Minibinder variants against RNA polymerase subunit epsilon

Target, DNA-directed RNA polymerase subunit epsilon from Lactobacillaceae: MIYKVLYQPNPQENPKRESTKSLYLNANTEAEVRDLIRDNTSYTVEYIQPLAGKHLEFEQKEPGFKITEFK

Starting design, a 90-residue minibinder: GEEEKEEKQEIRLRRLLKGAKREYEVFIKTLQVLEGPEPSIFEKIFRGKDSRKKRLKKIKKYLKKLVKEKKISKKVGKLIAKNFAKVKEQ

The site on the target centred on a strand surface carrying K4, L6, Q8, S22, E46, Y47 and Q49. It was flanked by the stretch from P15 to T20 and by a helix bearing H55, F58 and E59. The binder met it mainly with its second and third helices. All structures here were generated by a model, and the effects on binding were predicted from them rather than measured.

Trial 1 made F46Y in helix 3, and the design was predicted to bind more tightly than the start. Both aromatic residues lay against target R17 and hydrogen-bonded to it through the backbone, while neighbouring binder R47 gained contact with target T20. The added hydroxyl had no evident target partner, so the benefit may have been indirect. The mutation was kept.

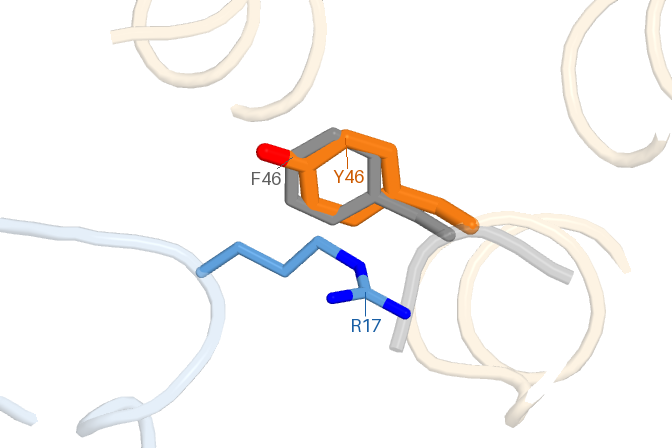
Close-up of F46Y and target R17, with the old side chain in gray, the new one in orange and the target in blue. Each close-up shows one of several predicted models, with close polar atoms joined by dashes; only those that persist from model to model count as bonds in the text.

Trial 2, E25Q+P39S, was more likely to bind than the best design so far, by the model. Position 25 in helix 2 made no lasting target contact in either form. In helix 3, P39 had rested against target Q49, whereas serine hydrogen-bonded to it. The binder's backbone gained a bond from L31 to target Y47 and lost one from G36 to target Q49, and binder P37 reached target F58. A small hydroxyl side chain plausibly suited the glutamine amide, but neither mutation was tested alone. Both were carried forward.

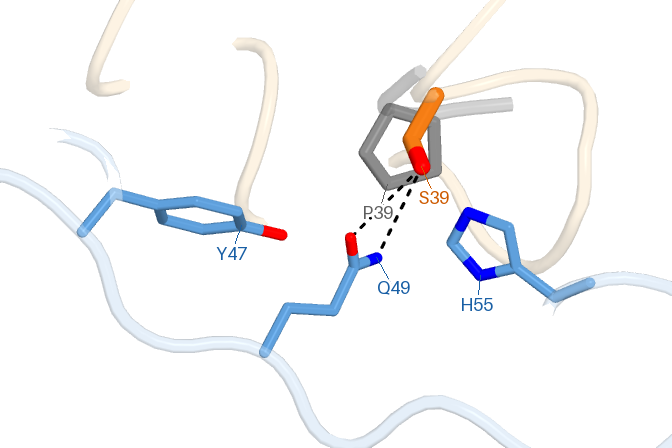
Close-up of P39S with target Y47, Q49 and H55.

In trial 3, L34E left the design far less likely to bind, by the model. This loop leucine had only grazed target Q49, yet the variant could not be placed on the target with confidence. So slight a contact did not explain the loss, although a charge here may have disturbed the loop between helices 2 and 3. L34 stayed.

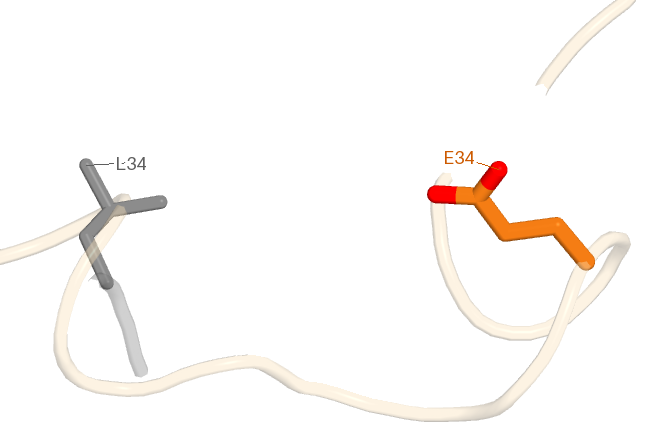
Close-up of L34E, with the variant laid onto the earlier design's pose and no target residue near enough to draw.

Trial 4 made Y24F in helix 2, and predicted binding was about the same. Tyrosine had hydrogen-bonded to target Q8 and nestled among P15, K16, T20 and E46. Phenylalanine lost the bond but kept that packing and added target R17, suggesting that the hydroxyl was dispensable. The mutation was not adopted.

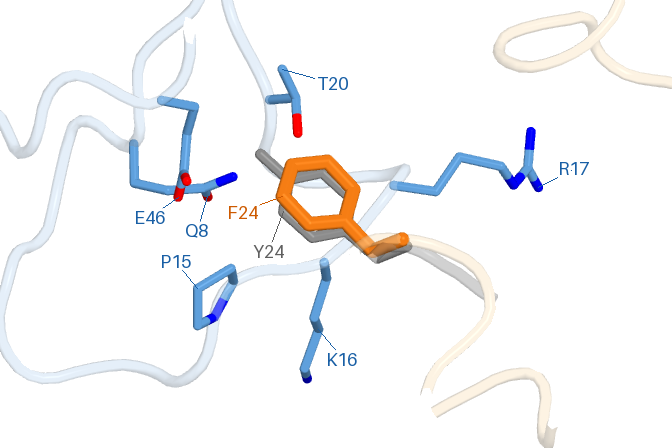
Close-up of Y24F with target Q8, P15, K16, R17, T20 and E46.

Trial 5, Y24T+L34A, was predicted to bind far more weakly. Threonine touched only target K16 and R17, giving up tyrosine's contacts with Q8, P15, T20 and E46, and alanine lost leucine's faint contact with target Q49. Threonine was probably too short to span its patch, but shrinking the loop residue could also have contributed. Both were dropped.

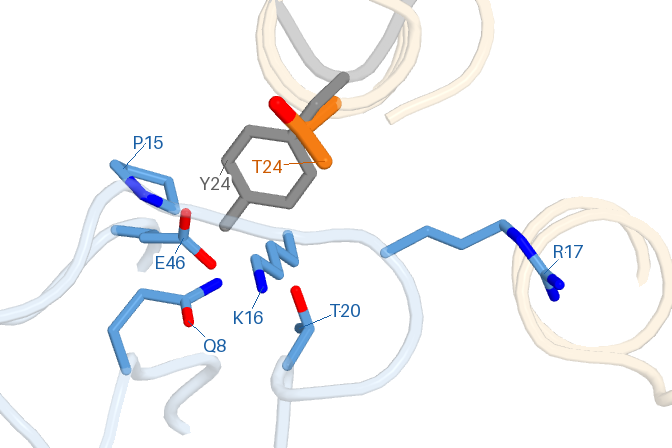
Close-up of Y24T with target Q8, P15, K16, R17, T20 and E46.

Trial 6 put Q90Y at the binder's C-terminus, with little change in predicted binding. Glutamine had touched target K16 and hydrogen-bonded to E18 and the R17 backbone. Tyrosine lost the backbone bond, kept the other contacts and added packing against target E18, apparently an even exchange. Q90 was retained.

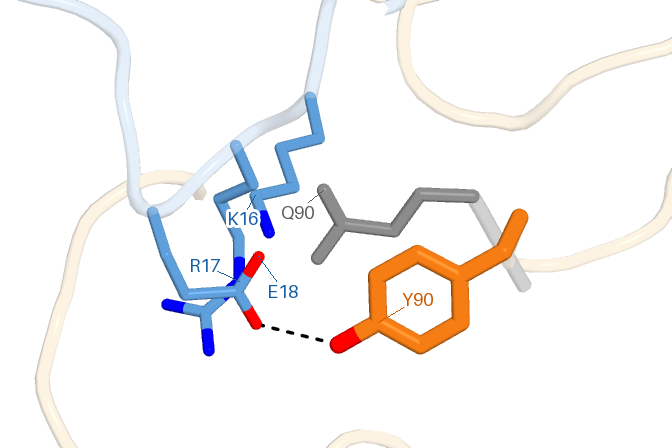
Close-up of Q90Y with target K16, R17 and E18.

With E43V in helix 3, trial 7 was predicted to bind much more weakly. Glutamate had formed a salt bridge with target K4 and lain against L6. Valine could not pair with the lysine and scarcely reached L6, and binder Y24 lost contact with target K16. The glutamate's charge and reach seemed to outweigh any repulsion from nearby target E59. E43 stayed.

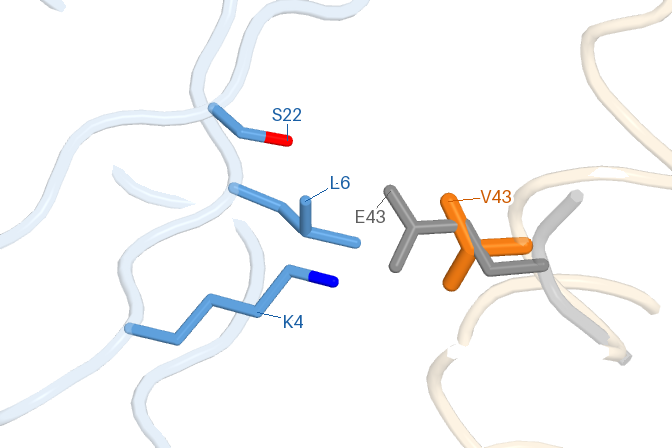
Close-up of E43V with target K4, L6 and S22.

Trial 8, R55K in helix 4, was far less likely to bind, by the model. Arginine had packed against target R17 despite their like charges, while lysine found no stable contact, and binder R47 lost its packing against target T20. The flat guanidinium groups of two arginines can stack, which may be why keeping the charge alone was not enough. The mutation was discarded.

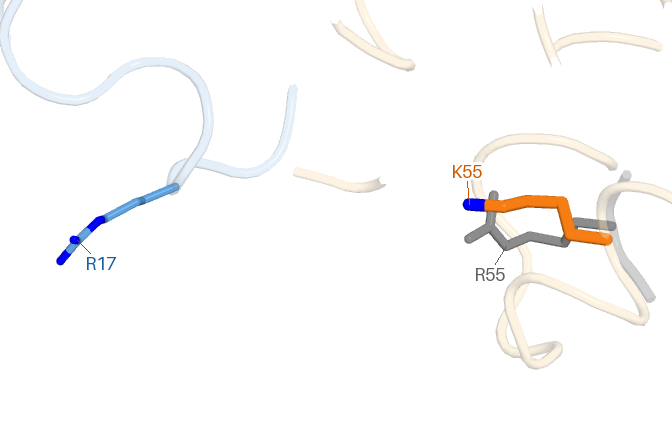
Close-up of R55K with target R17.

Trial 9 made R47Y in helix 3, and predicted binding was much weaker. Arginine had lain along target T20 and hydrogen-bonded to its backbone and to S22. Tyrosine touched target R17 and T20 and still bonded to T20, but the S22 bond disappeared, as did the contact between binder F27 and target L6. A rigid ring probably could not replace a flexible side chain with several hydrogen-bond donors. R47 was retained.

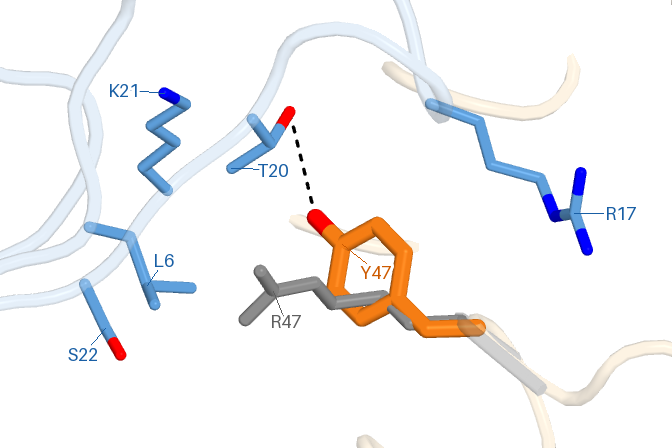
Close-up of R47Y with target L6, R17, T20, K21 and S22.

In trial 10, I41V in helix 3 left the design about as likely to bind, by the model. Both side chains rested on target F58, so isoleucine's extra carbon appeared to add little. The best design so far was unchanged.

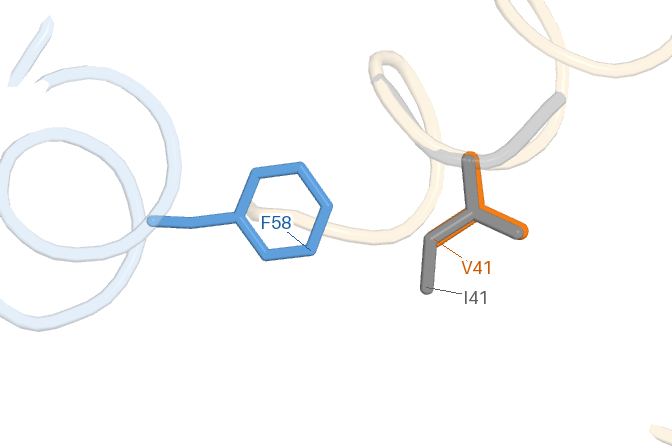
Close-up of I41V with target F58.

Trial 11, L31Y in helix 2, was predicted to bind more weakly. Leucine had packed against target Y47 and bonded to it through the backbone. Tyrosine touched target K4, L6, Y47 and Q49 and hydrogen-bonded to K4 and Q49, but lost the backbone bond. Binder Y24 also let go of target Q8 and E46, and binder S39 lost its bond to Q49. The larger ring seemed to win its contacts at its neighbours' expense, and it was not kept.

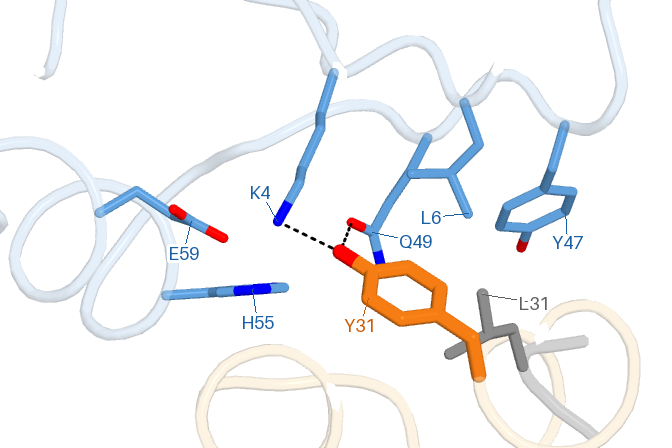
Close-up of L31Y with target K4, L6, Y47, Q49, H55 and E59.

Trial 12 placed G48S in the loop after helix 3, and predicted binding held level. Both residues hydrogen-bonded to target R17 through the backbone, an interaction that needs no side chain. G48 stayed.

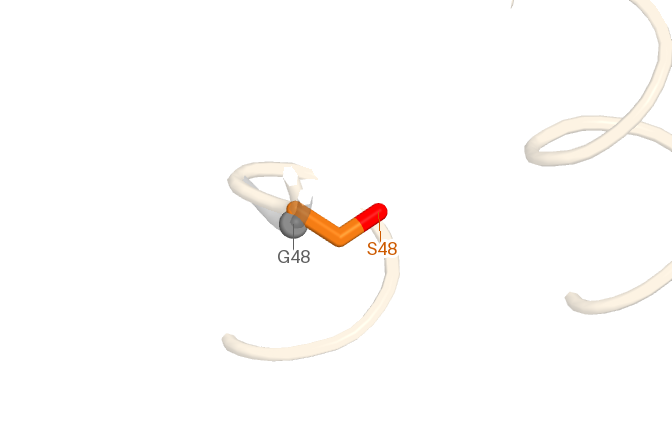
Close-up of G48S, with no target residue near enough to draw.

By the model, P37Y+S39H in trial 13 made binding far less likely. In helix 3, proline had touched target H55 and F58, whereas tyrosine kept only F58. Histidine preserved serine's bond to target Q49, added one to Y47 and packed against both. The start of this helix may have had little room for bulk, or may have needed proline's rigidity, but the two effects could not be separated. Neither mutation was kept.

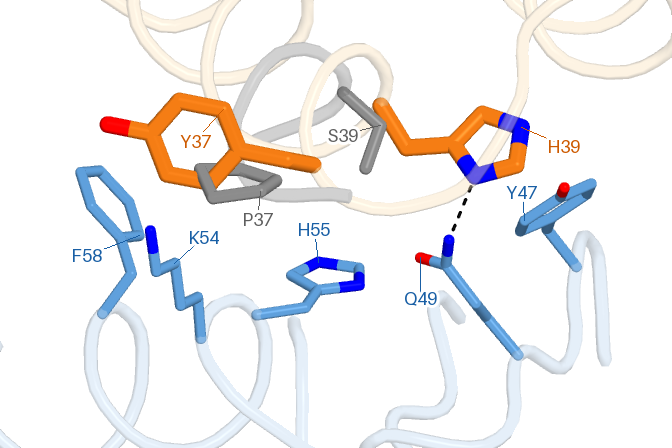
Close-up of P37Y+S39H with target Y47, Q49, K54, H55 and F58.

Trial 14, Q90M, made no appreciable difference to predicted binding. Methionine gave up glutamine's contacts with target K16, R17 and E18, while binder Y24 gained one with R17. Together with Q90Y, this suggested that the terminal contacts mattered little. The mutation was set aside.

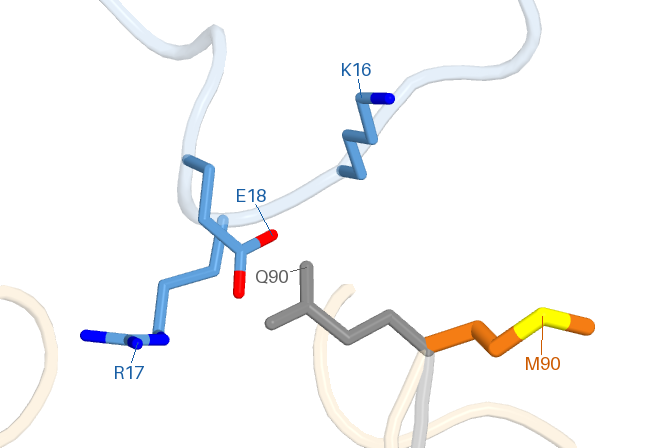
Close-up of Q90M with target K16, R17 and E18.

Trial 15 made Y24R, and the design was predicted to bind more tightly. Arginine lost tyrosine's contacts with target Q8 and T20, but still lay against P15 and K16 and formed a salt bridge with E46. Binder I28 gained contact with target Y47, and binder R47 with target K21. Arginine probably suited this patch by combining enough length to pack with a charge that complemented the glutamate. It was carried forward.

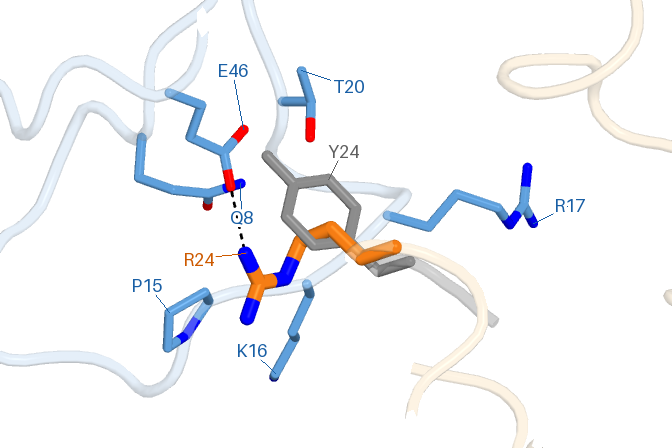
Close-up of Y24R with target Q8, P15, K16, R17, T20 and E46.

Trial 16, R24Y+I28L, was predicted to bind more weakly than the best design so far. Tyrosine packed more broadly and hydrogen-bonded to target Q8 and T20, but the E46 salt bridge was gone. Further along helix 2, leucine kept isoleucine's contact with target E46 and lost the one with Y47. Given trial 15, removing the arginine probably contributed, while the effect of I28L alone remained unknown. Both were dropped.

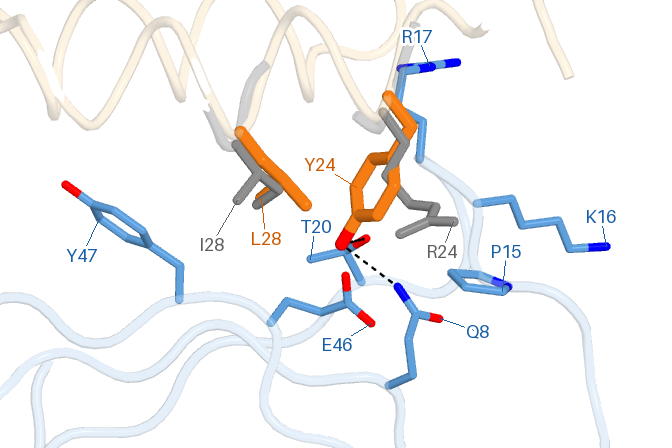
Close-up of R24Y+I28L with target Q8, P15, K16, R17, T20, E46 and Y47.

The best design overall came from trial 15, carried Y24R+E25Q+P39S+F46Y, and was predicted to bind far more tightly than the start, with a confidently modelled interface.

Its sequence: GEEEKEEKQEIRLRRLLKGAKRERQVFIKTLQVLEGPESSIFEKIYRGKDSRKKRLKKIKKYLKKLVKEKKISKKVGKLIAKNFAKVKEQ

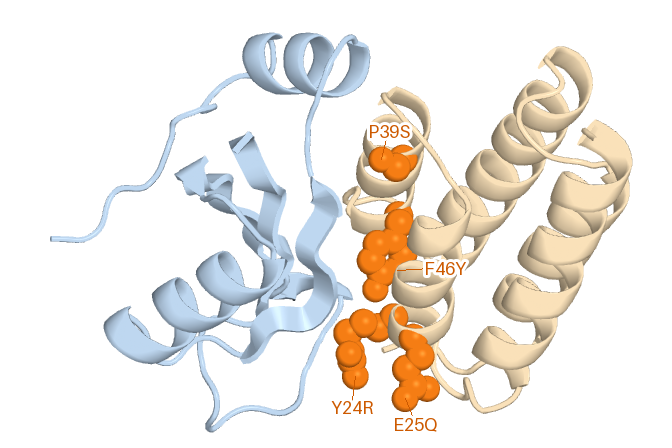
The whole final complex, with the target in pale blue, the binder in pale orange and the side chains that differ from the start as orange spheres.

Against this target, the predictions favored a binder with long charged side chains in specific places: R24 paired with target E46, E43 with target K4, R47 bonded to target T20 and S22, and R55 lying against target R17. They preferred tyrosine to phenylalanine at binder position 46, and leucine to tyrosine at 31, against target Y47. The favored design also had L34 in the loop, I28 over target E46 and Y47, and compact P37 and S39 near target H55, although the evidence for 28, 37 and 39 came only from paired mutations. Binder positions 41, 48 and 90 tolerated the substitutions tried. The changes to avoid, by the model, were glutamate at 34, valine at 43, lysine at 55 and tyrosine at 31 or 47, along with shrinking 24 and 34 together or enlarging 37 and 39 together.